Biochemist: The target is a glyoxalase/bleomycin resistance protein/dioxygenase from Chroococcales: MNRSAIFHLAIPINDIVLAKEFYADSLGCQVGRQNKVAVIFDFYGVQLVGHLTNEPLVKQAGIYPRHFGLILPTQSDWQAICDRAIEQQLTFFQQPKLRFPQQVLEHYSFFLADPFDNLLEFKYYSNPVVIFDAQEFNSIGETVVSDSVLEEAERGFN

The starting nanobody, numbered sequentially along its chain, is: QVQLVESGGGLVQAGGSLTLSCVASGRTSIIPAMGWFRQAPGKEREFVAAINLKDGRTNYADSVKGRFTISRDDAKNTVYLQMNSLKPEETAVYYCAASIVSRVTRDEEFYAYWGQGTQVTVSS

Backbone model:
């Protein structure tokens, strides 16, 4: 497998100045090349491109199905970016939380909303091996189905 | 995961002093910050003070600065609020709170764990 590939993501924006304020000034991304309709960020090694659009930007009701972000390699890196977001008074779409506490899938998480309603998730996994492994578990984010939900469905709840 | 138990509340005369304690138990390794909030009857809960448990940095509400002191005892997983020169308007239920975030923030939304509260009554 070639590990030299760089992940690339394009997102809709409606104001290049606001995009630079959020991604560069507030989050500390480096600004790459830009023109009147697009701007490139070095988003911690990801090529993130903001494309100016006239299309309506529609708010997502929750954290699914679309978001992007980073899994930080250390807890201190996660704390540092969370601290920066608080200091810069950025919008937290979801407050910092600990998912699956004391379990193998345990991870720290928070969500930011940029000025264009793009959602960003920042995570730190207590056990890094489970970032891509642990196929024996079926818990993904906040989508775990409980036994009580299954019991209600079996009683004809549709 | 984390339980917080407040103690030390009670009745005190205006100008008096009181020390509140909050004992953290359970998985305390996940809480780098603890603080105090209070809620007076008919009012919204408000920030009082917070402390970072690793480096001791503090944050105080402007209304209590200079009169209240937050401190910690790492060996006992306990945080204290020393309240001096108490005023009748400081009558409230005082809540201990803990956060998984290092920054000692005034915003209660960043505090995931809460105690049951302890009543402080300051008589005139």
């Amino acid at each position: 497998m070639n590990r030299s590939a760089i992940f690339h993501l394009a997102i809709p924006i409606n104001d290049i100045v606001l995009a630079k304020e959020f991604y560069a000034d507030s989050l500390g991304c480096q600004v790459g090349r830009q023109n009147k309709v697009a701007v490139i960020f070095d988003f911690y090694g990801v090529q993130l491109v903001g494309h100016l659009t006239n299309e309506p930007l529609v708010k997502q009701a929750g954290i699914y199905p679309r978001h992007f972000g980073l899994i930080l390699p250390t807890q201190s890196d996660w704390q540092a970016i969370c601290d920066r977001a608080i200091e810069q008074q950025l919008t937290f779409f979801q407050q910092p939380k600990l998912r699956f506490p004391q379990q193998v899938l345990e991870h720290y998480s928070f969500f930011l909303a940029d000025p264009f309603d793009n959602l960003l998730e920042f995570k730190y996994y207590s056990n890094p091996v489970v970032i891509f492994d642990a196929q024996e578990f079926n818990s993904i984010g906040e989508t775990v189905v409980s036994d009580s939900v299954l019991e209600e469905a079996e009683r004809g709840f549709n | 995961q984390v339980q917080l138990v407040e103690s030390g509340g009670g009745l005190v005369q205006a100008g008096g002093s009181l020390t509140l304690s909050c004992v953290a138990s359970g998985r305390t390794s996940i809480i780098p910050a603890m603080g105090w909030f209070r809620q007076a009857p008919g009012k919204e809960r408000e920030f009082v003070a917070a402390i970072n448990l690793k480096d001791g940095r503090t944050n105080y509400a402007d209304s209590v600065k200079g009169r209240f002191t937050i401190s910690r005892d790492d060996a006992k997983n306990t945080v204290y609020l020393q309240m001096n020169s108490l005023k009748p308007e400081e009558t409230a239920v005082y809540y201990c709170a803990a956060s998984i975030v290092s920054r000692v923030t005034r915003d209660e939304e960043f505090y995931a764990y809460w105690g049951q509260g302890t009543q402080v009554t300051v008589s005139s």

Structural biologist: All structures and binding effects here are computed, not measured.

Biochemist: The first mutant takes the binder's Ser102 to Arg. This CDR3 serine hydrogen-bonds to the target's Gln79 through both backbone and side chain. Is the mutant a weaker binder?

Structural biologist: Yes, it is predicted to be weaker. No reliable pose emerges, but I suspect the long arginine cannot reproduce serine's short-range hydrogen bond.

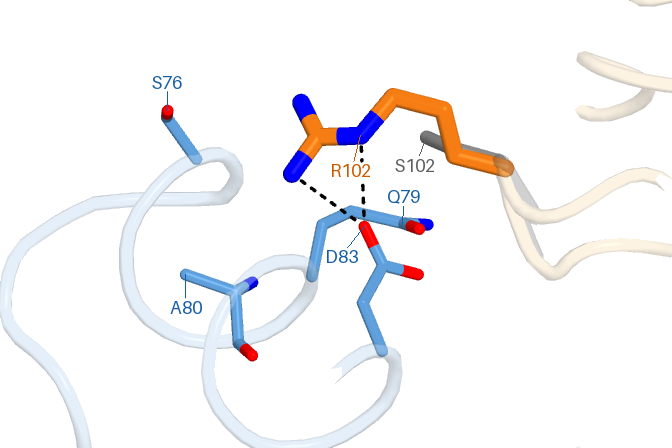
Ser102 to Arg near the target's Gln79 and Asp83, with the old side chain gray, the new one orange and target residues blue. Dashes in these pictures mark polar contacts in a single prediction; some don't hold up in repeat predictions, and the text doesn't count them.

Biochemist: True or false: mutating the same Ser102 to Gly changes binding very little.

Structural biologist: False; predicted binding deteriorates sharply, and the pose is uncertain. Glycine removes the hydroxyl that bonds to Gln79 and may also loosen the loop. The starting sequence remains our working design.

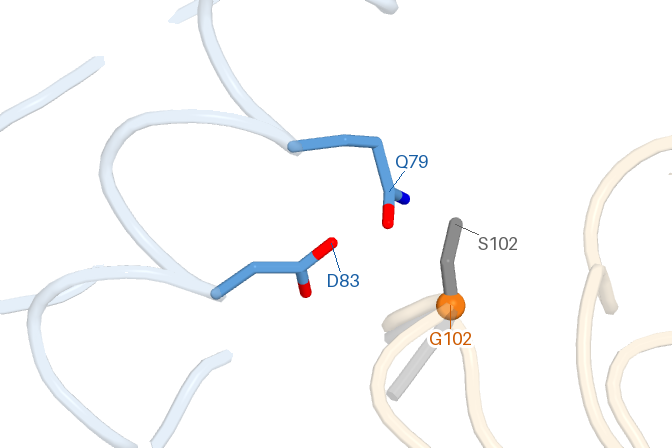
Ser102 to Gly, with the target's Gln79 and Asp83.

Biochemist: Phe110 in CDR3 rests against the target's Ile86, Phe92, Gln95 and Pro96. Does Phe110 to Ala leave affinity intact?

Structural biologist: No, computed affinity drops a long way, with no dependable pose. A lone methyl group probably leaves too much of this largely hydrophobic patch unfilled.

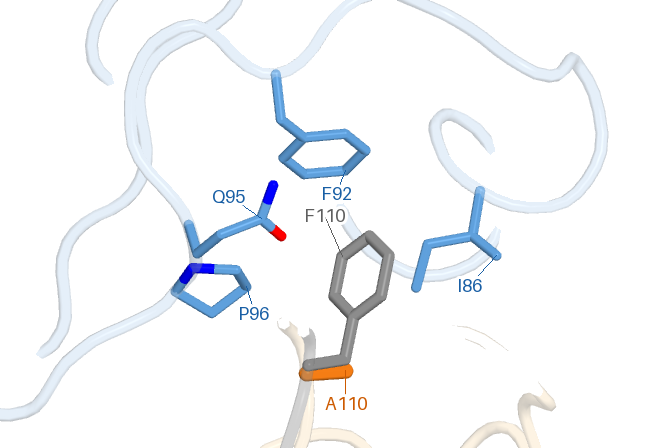
Phe110 to Ala, laid onto the earlier pose, with the target's Ile86, Phe92, Gln95 and Pro96.

Biochemist: Ile100, also in CDR3, packs against the target's Pro96, Lys97 and Tyr108, while its backbone bonds to Gln79. Does Ile100 to Phe favour binding or disfavour it?

Structural biologist: The prediction strongly disfavours it, and the binder cannot be placed with confidence. Both residues are hydrophobic, so shape is the likely issue: a flat ring may not fit where a compact, branched chain does.

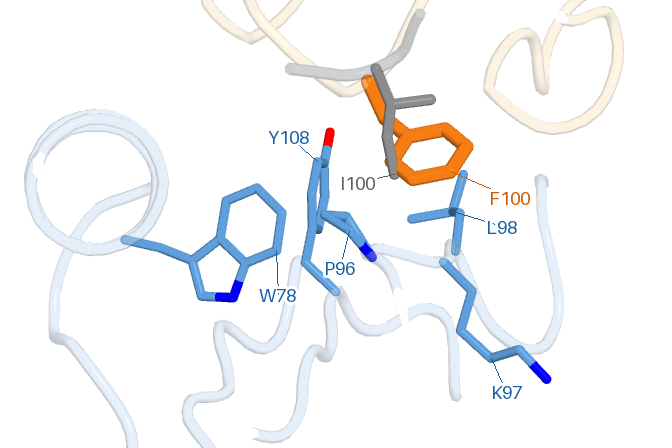
Ile100 to Phe among the target's Trp78, Pro96, Lys97, Leu98 and Tyr108.

Biochemist: In CDR1, Ile30 touches the target's Leu98. I wonder whether Ile30 to Val weakens the binder.

Structural biologist: Yes, it is modelled as much weaker, without a trustworthy pose. Valine is one carbon shorter and might reach Leu98 less well, though that single contact hardly explains so large an effect.

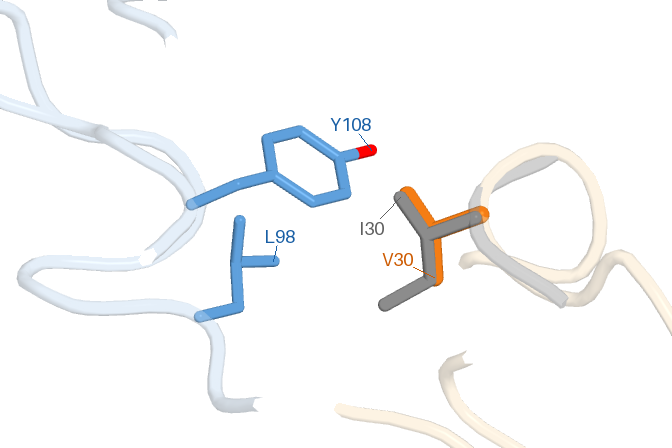
Ile30 to Val, laid onto the earlier pose, with the target's Leu98 and Tyr108.

Biochemist: Val101 in CDR3 sits against the target's Cys82 and Pro96. True or false: Val101 to Ile makes little difference.

Structural biologist: False; computed binding deteriorates badly. There is no firm pose to inspect, but I infer that the space between the Cys82 helix and Pro96 is too snug for an extra carbon.

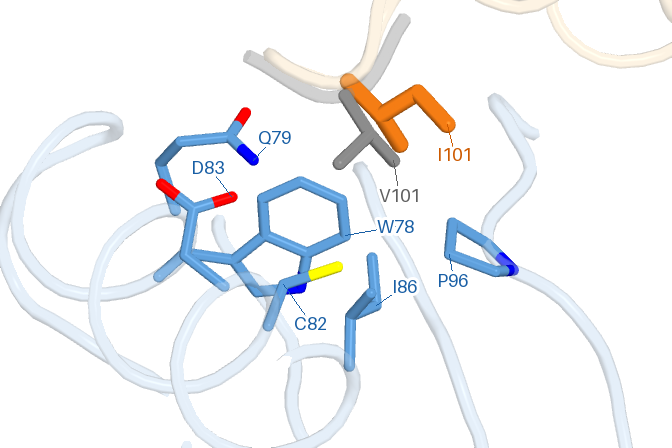
Val101 to Ile, with the target's Trp78, Gln79, Cys82, Asp83, Ile86 and Pro96.

Biochemist: Glu109 in CDR3 both packs against and hydrogen-bonds to the target's Gln95. Does affinity survive Glu109 to Lys?

Structural biologist: Predicted affinity actually increases, so this becomes the working design. Lysine still lies against Gln95 but loses the hydrogen bond, so these contacts don't explain the gain. Reversing the charge might suit a target face bearing Asp83 and Glu87, though Lys109 forms no salt bridge with either.

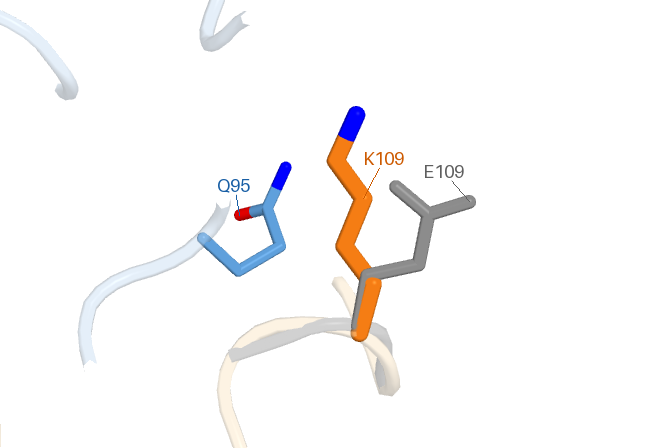
Glu109 to Lys beside the target's Gln95.

Biochemist: With Lys109 in place, take Phe110, on the target's Ile86, Phe92, Gln95 and Pro96, to Ile. Is that favourable or unfavourable?

Structural biologist: Neither, it seems; the predictions are about level, and we keep phenylalanine. Isoleucine holds on to Ile86 and Pro96 but not the other two. Meanwhile the target's Asp83 trades a hydrogen bond with the binder's Ser102 for a salt bridge with its Arg103. Set beside alanine, this suggests that the position needs hydrophobic bulk, though not necessarily a ring.

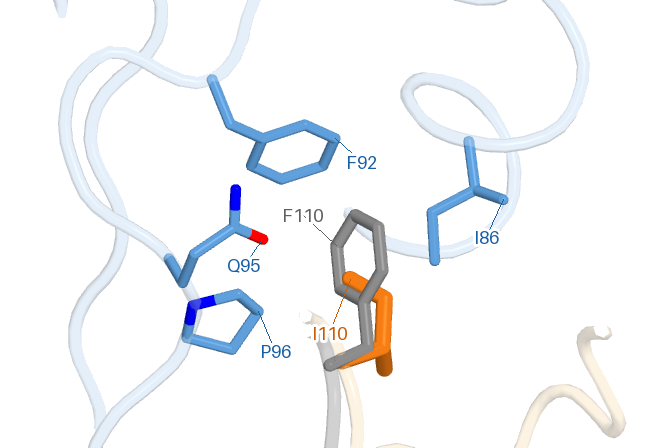
Phe110 to Ile, with the target's Ile86, Phe92, Gln95 and Pro96.

Biochemist: Pro32 in CDR1 only grazes the target's Gln79. Does Pro32 to Leu make a weaker binder?

Structural biologist: Yes, weaker by prediction, even though leucine now packs against Gln79. Perhaps proline's rigidity helps shape CDR1, or leucine crowds a glutamine that CDR3 relies on for hydrogen bonds.

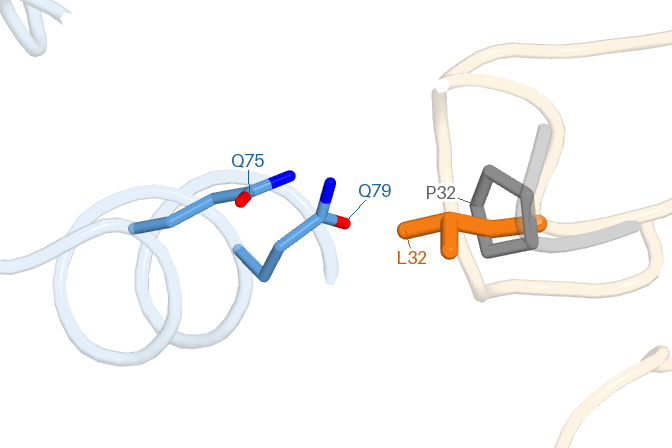
Pro32 to Leu, with the target's Gln75 and Gln79.

Biochemist: Arg27 in CDR1 lies against the target's Gln102 and forms a salt bridge with Glu106. True or false: Arg27 to Asn changes binding very little.

Structural biologist: False; modelled binding deteriorates severely, and no convincing pose is found. Asparagine is short and neutral, so it presumably gives up both the reach and the charge that pair this loop with Glu106.

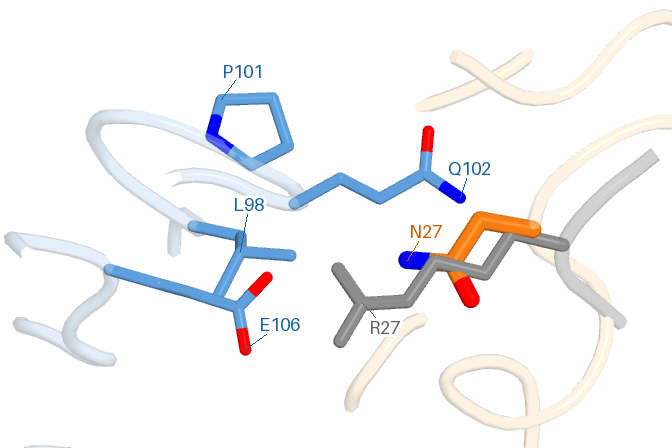
Arg27 to Asn, with the target's Leu98, Pro101, Gln102 and Glu106.

Biochemist: Ala112 in CDR3 has no consistent contact with the target. Does Ala112 to Gln leave affinity intact?

Structural biologist: Better than intact: computed affinity increases, and Gln112 joins Lys109 in the working design. Its amide hydrogen-bonds to the backbone of the target's Pro96, which alanine's methyl cannot do. The binder's Arg103 also gains the salt bridge with Asp83, while its Ser102 loses the bond to Asp83 and its Ile30 leaves Leu98. The new hydrogen bond is a plausible cause, since the same exchange at Asp83 accompanies Ile110 without a net benefit.

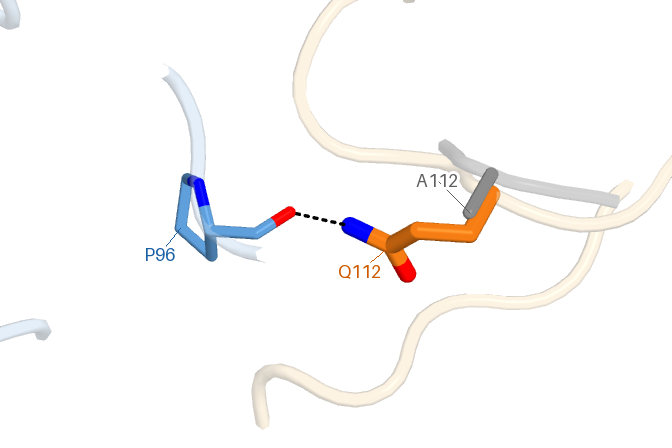
Ala112 to Gln beside the target's Pro96.

Biochemist: On that background, Val101 still contacts the target's Cys82 and Pro96. Does Val101 to Asn favour binding or disfavour it?

Structural biologist: It is heavily disfavoured in the prediction, and the pose is unresolved. Asparagine is not much larger than valine, but its polar amide is probably a poor partner for these nonpolar neighbours.

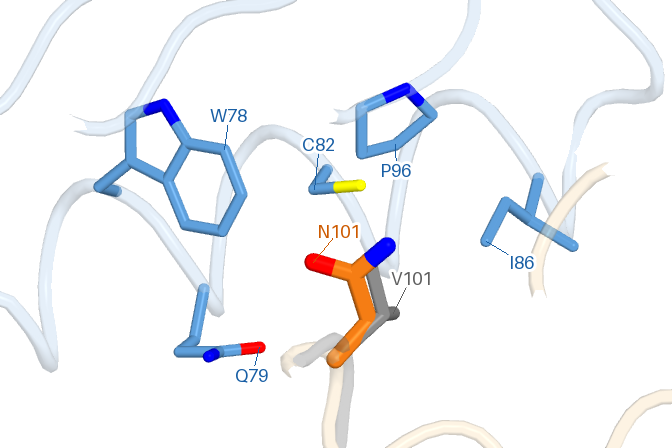
Val101 to Asn, laid onto the earlier pose, with the target's Trp78, Gln79, Cys82, Ile86 and Pro96.

Biochemist: And might Val101 to His, at that same spot, weaken the binder?

Structural biologist: Yes, it is expected to be far weaker, again with no reliable pose. Histidine adds both bulk and polarity. Together, the three replacements suggest a site that wants something small and nonpolar.

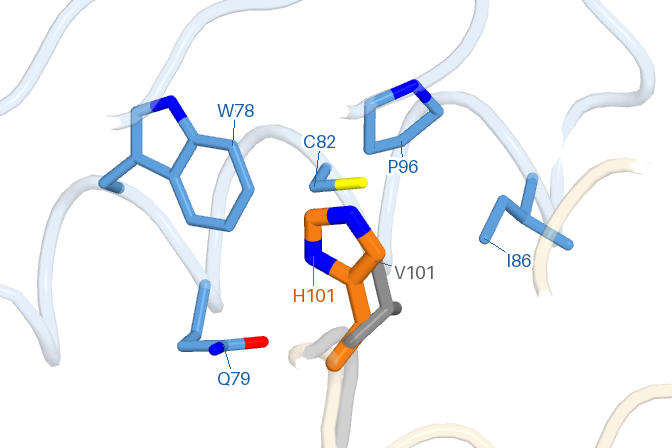
Val101 to His, laid onto the earlier pose, with the target's Trp78, Gln79, Cys82, Ile86 and Pro96.

Biochemist: Ile100 now touches the target's Leu98 as well as Pro96, Lys97 and Tyr108, and keeps its backbone bond to Gln79. True or false: Ile100 to Glu matters little.

Structural biologist: False; predicted binding collapses, leaving no credible pose. Lys97 might look like a charge partner, but isoleucine's role here is packing, and burying a carboxylate in its place is probably costly.

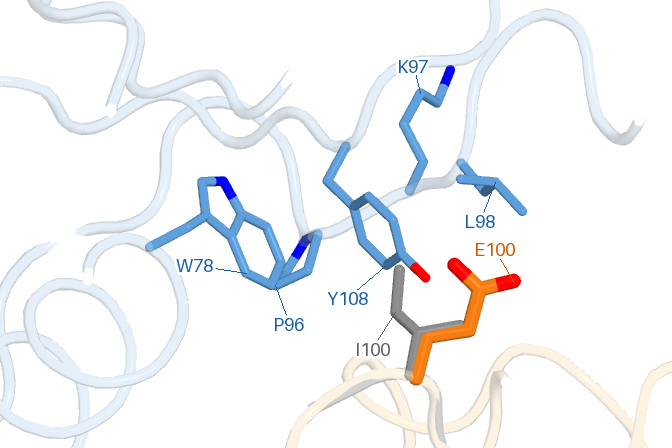
Ile100 to Glu, laid onto the earlier pose, with the target's Trp78, Pro96, Lys97, Leu98 and Tyr108.

Biochemist: Thr105 in CDR3 makes no lasting contact with the target. Is affinity preserved with Thr105 to Ile?

Structural biologist: No, modelled affinity drops. Isoleucine does reach the target's Ile86, so the contacts don't account for the loss. Threonine's hydroxyl may help hold the loop's shape or keep it solvated.

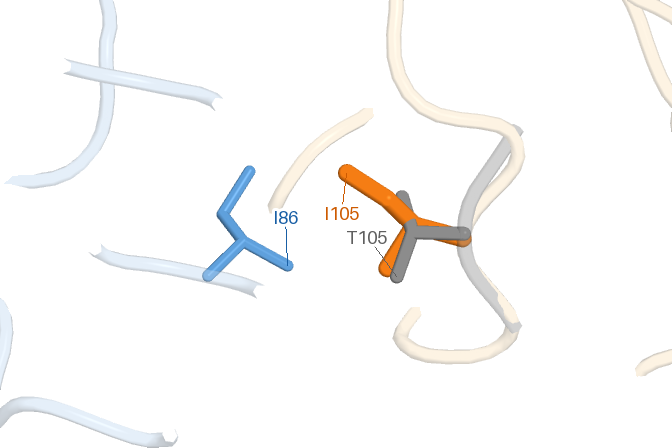
Thr105 to Ile beside the target's Ile86.

Biochemist: Take Ile100, with its four packing partners and backbone bond to the target's Gln79, to Leu. Does that help binding or hurt it?

Structural biologist: It is predicted to hurt, though less than phenylalanine or glutamate. Leucine keeps the Gln79 bond and the packing against Lys97 and Leu98, but loses Pro96 and Tyr108. The binder's Arg103 also swaps its salt bridge with Asp83 for a backbone hydrogen bond. Leucine is the same size as isoleucine, so where the chain branches appears to matter.

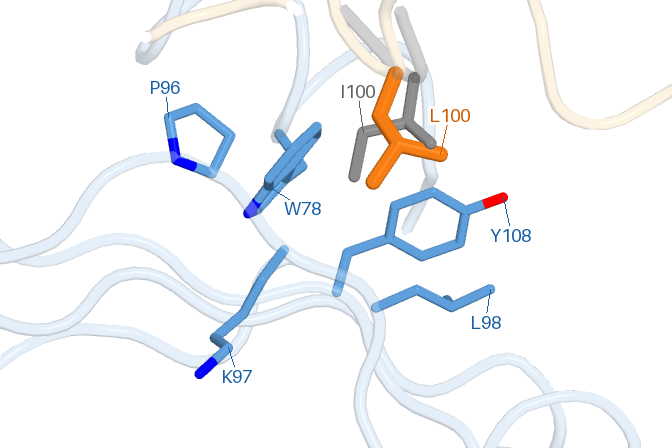
Ile100 to Leu among the target's Trp78, Pro96, Lys97, Leu98 and Tyr108.

Biochemist: Which design comes out best overall?

Structural biologist: The one carrying Glu109 to Lys and Ala112 to Gln. It is predicted to bind far better than the start, with moderate confidence in the modelled interface. Its sequence is: QVQLVESGGGLVQAGGSLTLSCVASGRTSIIPAMGWFRQAPGKEREFVAAINLKDGRTNYADSVKGRFTISRDDAKNTVYLQMNSLKPEETAVYYCAASIVSRVTRDEKFYQYWGQGTQVTVSS

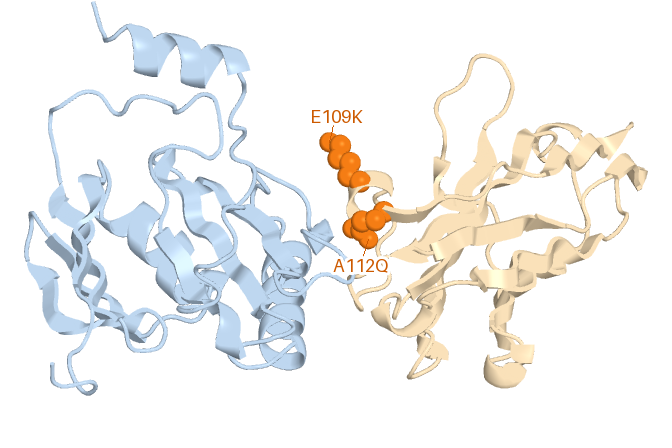
The final complex, with the target pale blue, the binder pale orange and the side chains that differ from the start as orange spheres.

Biochemist: So what does this target want from a binder?

Structural biologist: The predictions favour a closely fitted CDR3 spanning the target's helix from Gln79 to Glu87 and the stretch around Pro96. On the binder, that means beta-branched, hydrophobic Ile100, small nonpolar Val101, the Ser102 hydroxyl for the target's Gln79, and a sizeable hydrophobe, Phe or Ile, at 110.

Around that core, they favour lysine over glutamate at binder position 109, and glutamine at 112 to reach the target's Pro96 backbone. The binder's Arg27 supplies a long, positive side chain for the target's Glu106. Its Arg103 pairs with Asp83 and its Gln1 meets Pro101 and Gln102, though neither binder residue is tested by mutation.

They disfavour reshaping 100 or 101 or making either polar, enlarging or removing the side chain at 102, and cutting 110 down to alanine. Ile30 is best kept too, although its contact is absent from the final model. Larger hydrophobes at 32 and 105 each add a contact yet lower predicted binding, so touching more of this target is not enough.